A binder for this site has a mixed surface to cover: greasy side chains on helices, aromatic rings on strands, and charged and polar groups that are costly to bury without a partner. The target is a zinc finger CHC2-type domain-containing protein from a Gammaproteobacteria bacterium, and the binder is a nanobody. Every structure and outcome here is a computed prediction, and none comes from an experiment.

Target sequence: MSLAPIPQEFINELLARVDIVQLIDARVPLRKKGKNYIACCPFHAEKTPSFTVTPEKQFYYCFGCSVGGNALSFLMEYEKLSFVEAVYTSSATSKTSRI

Starting nanobody: QVQLQESGGGLVQAGGSLRLSCAASGGTSGIDVMGWFRQAPGKEREFVAASNKSAGYTYYADSVRGRFTISRDNAKNTVYLEMNSLKPEDTAVYYCAAGNPLASRPKDPRSYDFWGQGTQVTVSS

This is the structural model for those sequences.
Amino acid sequence: MSLAPIPQEFINELLARVDIVQLIDARVPLRKKGKNYIACCPFHAEKTPSFTVTPEKQFYYCFGCSVGGNALSFLMEYEKLSFVEAVYTSSATSKTSRI
Amino acid sequence: QVQLQESGGGLVQAGGSLRLSCAASGGTSGIDVMGWFRQAPGKEREFVAASNKSAGYTYYADSVRGRFTISRDNAKNTVYLEMNSLKPEDTAVYYCAAGNPLASRPKDPRSYDFWGQGTQVTVSS
Repeated sequence: MSLAPIPQEFINELLARVDIVQLIDARVPLRKKGKNYIACCPFHAEKTPSFTVTPEKQFYYCFGCSVGGNALSFLMEYEKLSFVEAVYTSSATSKTSRI
Repeated sequence: QVQLQESGGGLVQAGGSLRLSCAASGGTSGIDVMGWFRQAPGKEREFVAASNKSAGYTYYADSVRGRFTISRDNAKNTVYLEMNSLKPEDTAVYYCAAGNPLASRPKDPRSYDFWGQGTQVTVSS
């Protein structure tokens, strides 16, 4: 089941086509707060929102449990996907985006 | 293979400062997060600080926040730890670590694939 190392440039190209805010909001309802979006963290229990999504950086971060990452790492954590599964899932999300 | 080389450790008096460096070499294109862990004798390795390349985010253990500053030079694949206001409890072997862009828990040592040999920091009272 091992795959050859995936080139960083392929990952960069894939992430450039995905909006992390849209991808996360489809799974965890986000509320806008200033330039960022917030929610209660899906990765640990809390009542005060500390899960932050930053559109400018295309990155999420939880101030409560310190989990964070890009869109692919979010899919891997949230949906318990392997890297390959997350790549396919993010590509399908891109196909469903409309401009 | 990715290789990490720490430098800058040593002996310093309490209240003093040190700067650690860690240079990554050998296939570094897949590295995103770089950080520092430390281990005192008889204790578990603990997180100190980390920085990722892709978003420029920095992470600190509560025990060092405000005293330590992590920075990096992405052109050299090098991470630095500026340690100020050092205390005897900061005495430990400091290890550089590196992980890929899918590492989502930078405070967890399991998020890191590559480790340096460590550099000793000793803070005398």

Residues are numbered sequentially along each chain, not by an antibody scheme. Each mutant is made from, and compared with, the best design so far, called the template.

Problem: Is the Y57→I/P101→L/L102→Y mutant a poorer binder than the template?

Solution: Yes, it is predicted to be poorer. In the template, Y57 in CDR2 lies against the target's K57, F59 and Y61. In CDR3, P101 grazes target Q8, I11 and N70, while L102 rests on target L72, M76 and F83. The mutant has no reliable modelled pose, and the loss cannot be assigned to any one substitution.

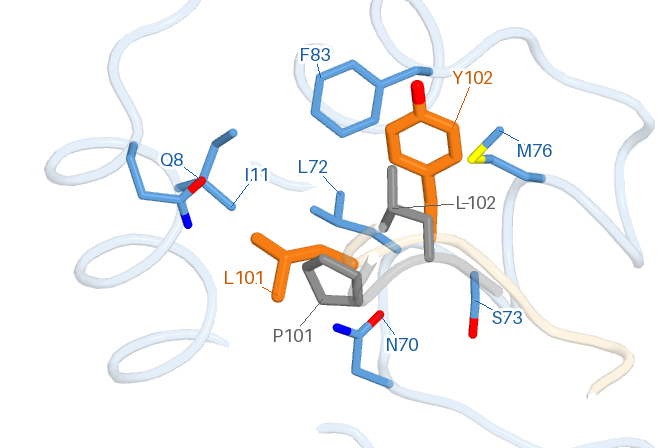
P101→L and L102→Y near target I11, L72, M76 and F83, with old side chains gray, new ones orange and target residues blue. These views use one predicted model apiece and draw its polar contacts as dashes; some don't hold up in repeat predictions, and the text doesn't count them.

Problem: Would ordering S54→W give me a better binder?

Solution: No, a far worse one is expected. S54 in CDR2 only brushes target F59, and the mutant cannot be placed with confidence. There may be no room for a bulky indole, or the loop may need serine to keep its shape.

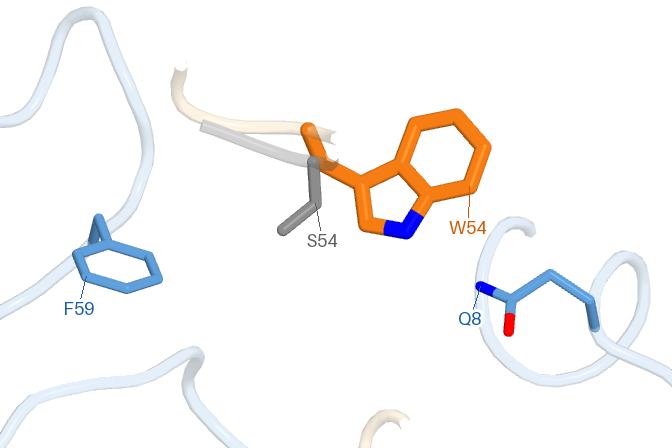
S54→W laid onto the template's pose, with target Q8 and F59.

Problem: How would Y57→V change engagement with the target?

Solution: It weakens predicted engagement. The tyrosine reaches target K57, F59 and Y61, and valine is plausibly too short to cover that surface. This is an inference, since the mutant's pose is uncertain.

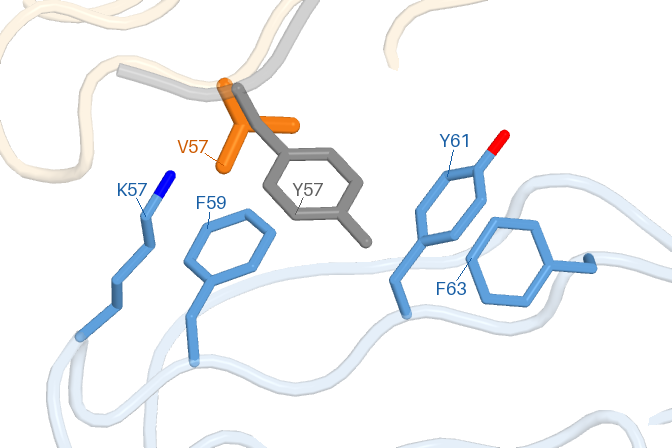
Y57→V with target K57, F59 and Y61.

Problem: Does S104→I damage binding?

Solution: It doesn't; predicted binding is about the same. The CDR3 serine's hydrogen bond to target E77 gives way to isoleucine packing against target V67, G68 and E77, apparently an even trade. The main-chain hydrogen bond with target G68 survives. The template is unchanged.

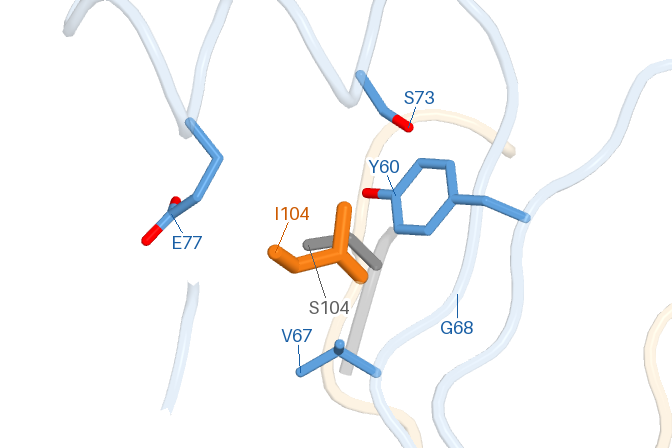
S104→I with target V67, G68 and E77.

Problem: Is the Y57→R mutant a poorer binder than the template?

Solution: Yes, poorer in the prediction, and without a dependable pose. Arginine replaces a ring that lies on target F59 and Y61 with a flexible, positively charged chain, which target K57 may repel.

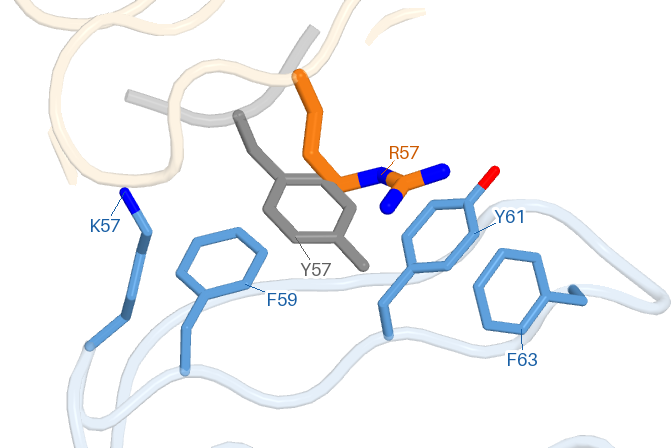
Y57→R with target K57, F59 and Y61.

Problem: Would ordering Y57→I alone give me a better binder?

Solution: No, the model gives an equivalent binder, and the template stays. Isoleucine keeps the packing on target F59 and Y61. Both it and binder A55 stop packing on target K57, while binder Y59 picks up target S66. A ring thus seems dispensable if the side chain is nonpolar and larger than valine. The first mutant's loss probably involves its CDR3 substitutions.

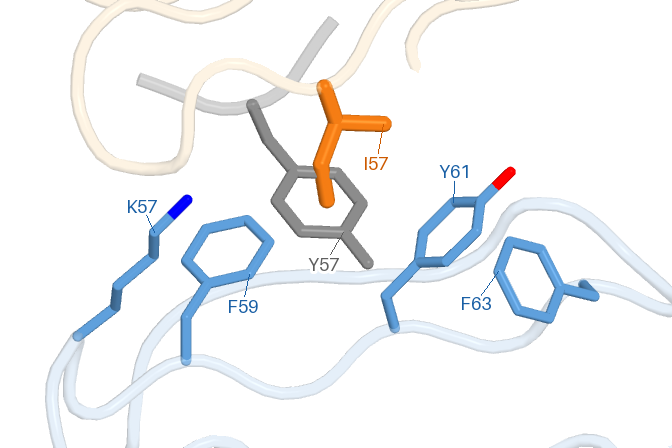
Y57→I with target K57, F59 and Y61.

Problem: How would A55→I/Y59→T/P101→T change engagement?

Solution: Computed engagement weakens. In the template's CDR2, A55 touches target K57 and F59 and makes a backbone hydrogen bond to that lysine, while Y59 leans on target Y61. P101 makes only glancing contact. Crowding at binder position 55 or loss of the ring at 59 could be responsible, but no trustworthy pose emerges and the three effects cannot be separated.

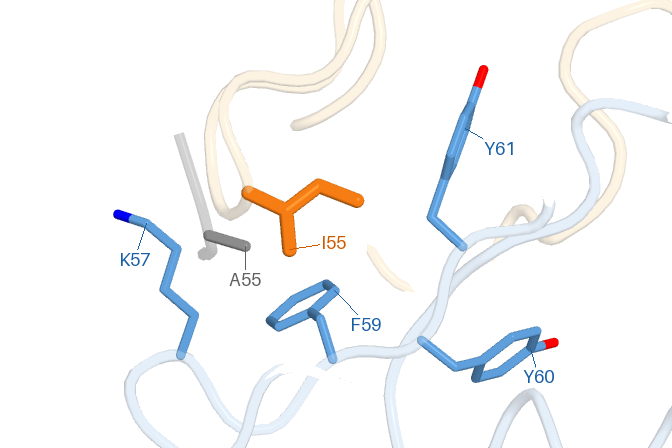
A55→I with target K57, F59, Y60 and Y61.

Problem: Does Y57→F/Y59→W/S104→I damage binding?

Solution: It doesn't; predicted binding improves, and this mutant becomes the template. Binder F57 keeps target F59 and Y61, although it and A55 no longer pack on target K57. Where binder Y59 meets only target Y61, the broader W59 spans target F59, Y61 and S66 and hydrogen-bonds to the S66 backbone. I104 packs against target V67, S73 and E77 and retains the backbone bond with G68.

Since S104→I is neutral alone, the CDR2 pair is the likelier source of the gain, but neither of those substitutions is tested singly.

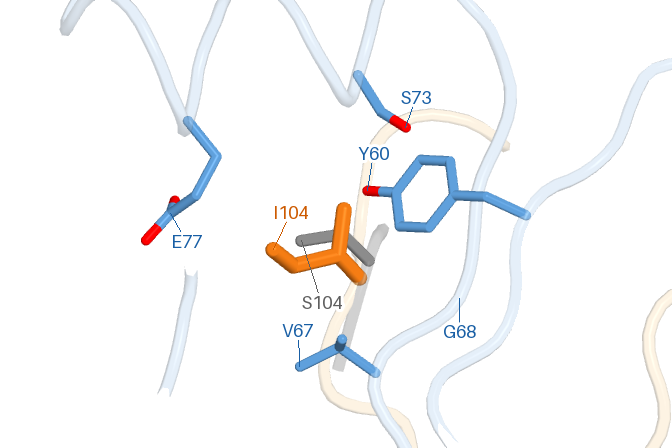
S104→I with target V67, G68, S73 and E77.

Problem: Is the A55→L mutant a poorer binder than this template?

Solution: Yes, it is predicted to be far poorer. Alanine sits against target F59 with its backbone bonded to target K57, and with leucine no pose is convincing. Together with the earlier mutant containing A55→I, this suggests that the close approach needs a small side chain.

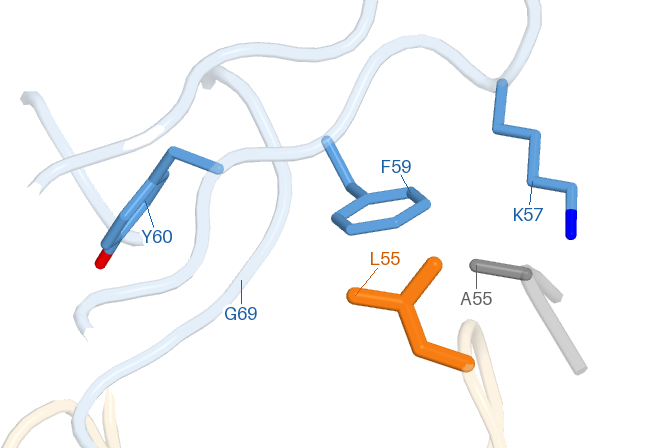
A55→L with target K57, F59 and Y60.

Problem: Would ordering N52→S give me a better binder?

Solution: No, the prediction is a far worse binder. N52 in CDR2 touches target F59 in the template, and the shorter serine yields no settled pose. Losing that modest contact hardly explains so large a drop.

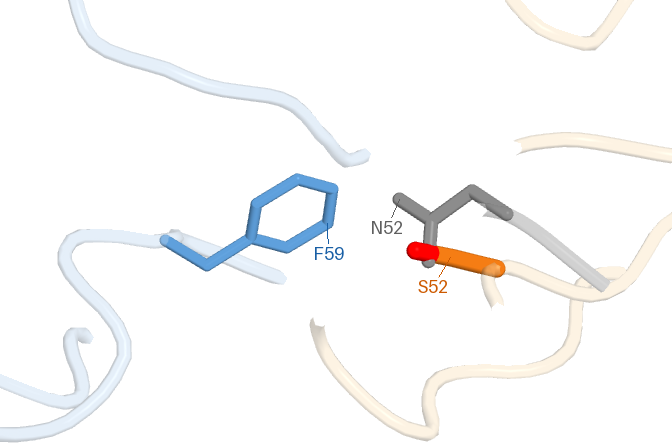
N52→S beside target F59.

Problem: How would N52→I change engagement?

Solution: It greatly weakens modelled engagement. A nonpolar side chain might seem a natural partner for target F59, but isoleucine is branched near the backbone and lacks asparagine's hydrogen-bonding amide. The mutant's placement is unresolved.

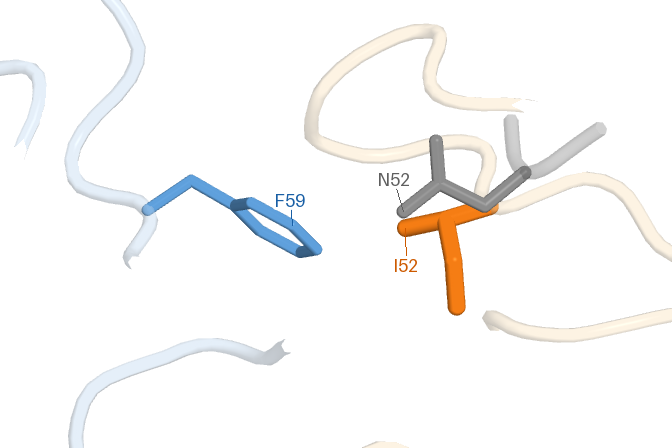
N52→I beside target F59.

Problem: Does N52→H damage binding?

Solution: It does; predicted binding suffers badly, again with no reliable pose. Histidine can hydrogen-bond and could in principle stack on target F59. With smaller, greasier and aromatic replacements all faring badly, asparagine's particular shape may be needed, perhaps to brace CDR2.

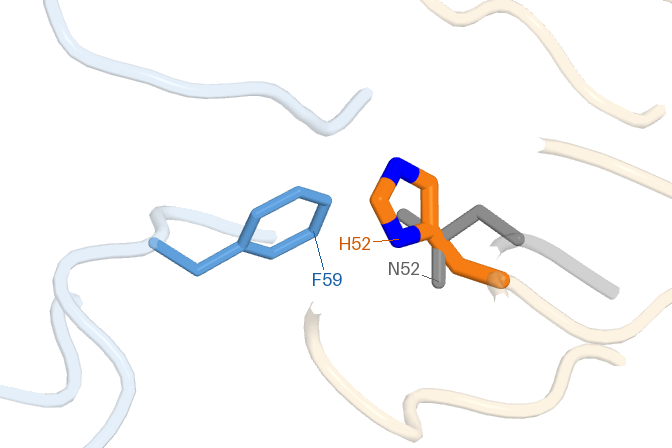
N52→H beside target F59.

Problem: Is the S29→D mutant a poorer binder than the template?

Solution: No, it is computed to be equivalent, and is not carried forward. S29 in CDR1 skims target Q8, and aspartate skims target I6 and Q8. The added charge seems too peripheral to matter.

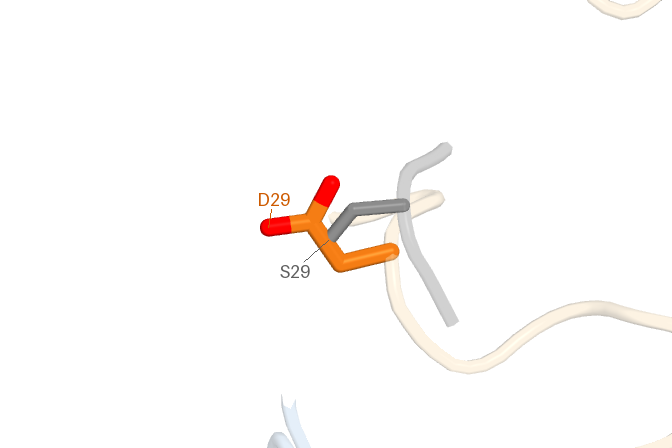
S29→D, with no target residue near enough to be drawn.

Problem: Would ordering P101→F give me a better binder?

Solution: Yes, a better binder is predicted, and it becomes the template. Proline only grazes target Q8, I11, N70 and S73, whereas phenylalanine settles against target L3, I11, N70, L72, S73 and F83. The ring appears to fill a largely hydrophobic hollow that proline leaves open. Neighbouring L102 gives up target L72 and F83, and I104 gains packing on target G68.

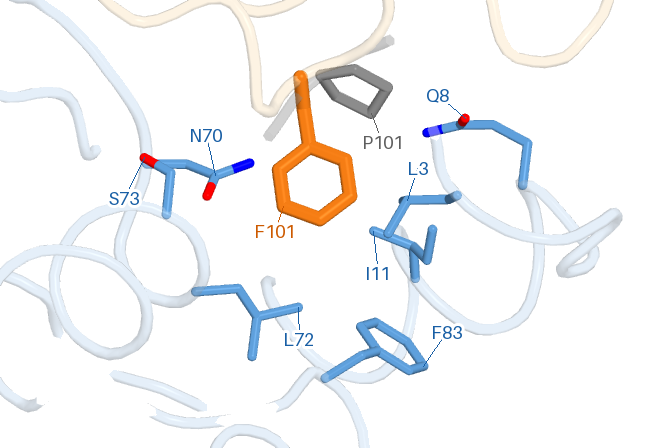
P101→F with target L3, I11, N70, L72, S73 and F83.

Problem: How would F101→V/L102→N/R110→S change engagement?

Solution: Predicted engagement weakens sharply, and the pose becomes uncertain. Valine is much smaller than the ring in the hollow, and asparagine puts a polar amide where L102 meets target L3, S73 and M76. R110, also in CDR3, has no consistent contact with the target. Lost hydrophobic packing is the likely cause, though no substitution is isolated.

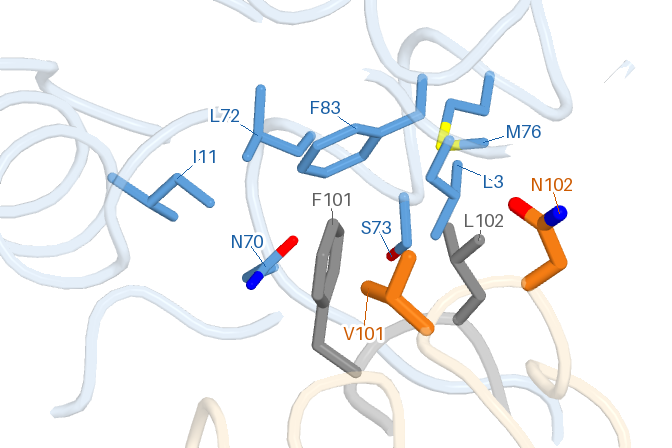
F101→V and L102→N with target L3, I11, L72, M76 and F83.

Problem: Does G30→R damage binding?

Solution: It doesn't; predicted binding improves, and the substitution is kept. Glycine in CDR1 scarcely reaches target Q8. Arginine extends along target L3 and Q8, hydrogen-bonding to Q8 and to the backbone of target L3 and I6. Its reach and multiple donors seem well suited to this N-terminal stretch.

CDR3 adjusts too. F101 gains a backbone hydrogen bond to target N70 but stops packing on L72 and S73, L102 regains target F83, and I104 loses its packing on target G68.

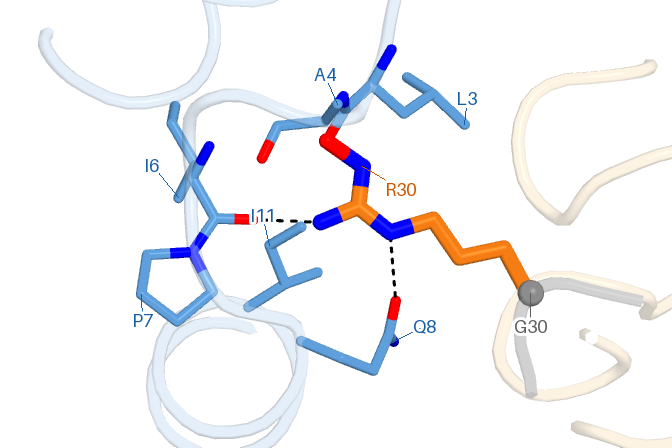
G30→R with target L3, I6 and Q8.

The best design overall carries G30→R/Y57→F/Y59→W/P101→F/S104→I. It is predicted to bind far better than the starting nanobody, with moderate confidence in the modelled interface.

Final sequence: QVQLQESGGGLVQAGGSLRLSCAASGGTSRIDVMGWFRQAPGKEREFVAASNKSAGFTWYADSVRGRFTISRDNAKNTVYLEMNSLKPEDTAVYYCAAGNFLAIRPKDPRSYDFWGQGTQVTVSS

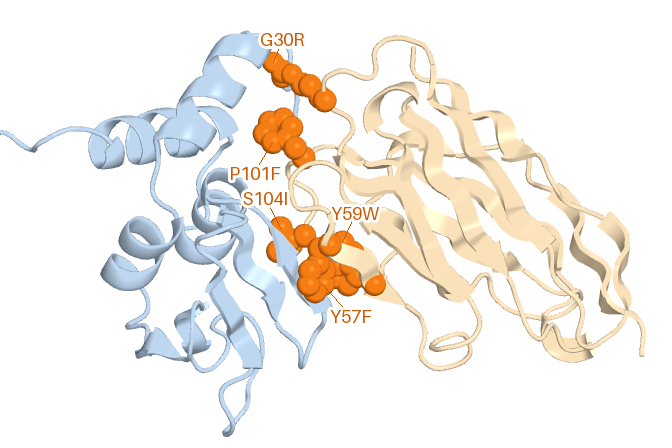
The final complex, with the target pale blue, the binder pale orange and the side chains that differ from the start as orange spheres.

For this target, the predictions favor large nonpolar side chains on two patches. Binder F101 and L102 together cover target L3, I11, L72, M76 and F83, while binder F57 and W59 lie on target F59 and Y61. Isoleucine also serves at binder position 57, and either serine or isoleucine at 104, whose backbone bonds to target G68.

Polar contacts complete the modelled interface. R30 bonds to the target's N-terminal backbone and Q8. Binder R105 forms a salt bridge with target E77 and K107 a hydrogen bond with target S66, though neither is tested by substitution.

The predictions argue against replacing binder N52, adding bulk at S54 or A55, or putting valine or arginine at 57. Making 101 and 102 smaller or more polar also looks unfavorable, although that evidence comes only from combined substitutions.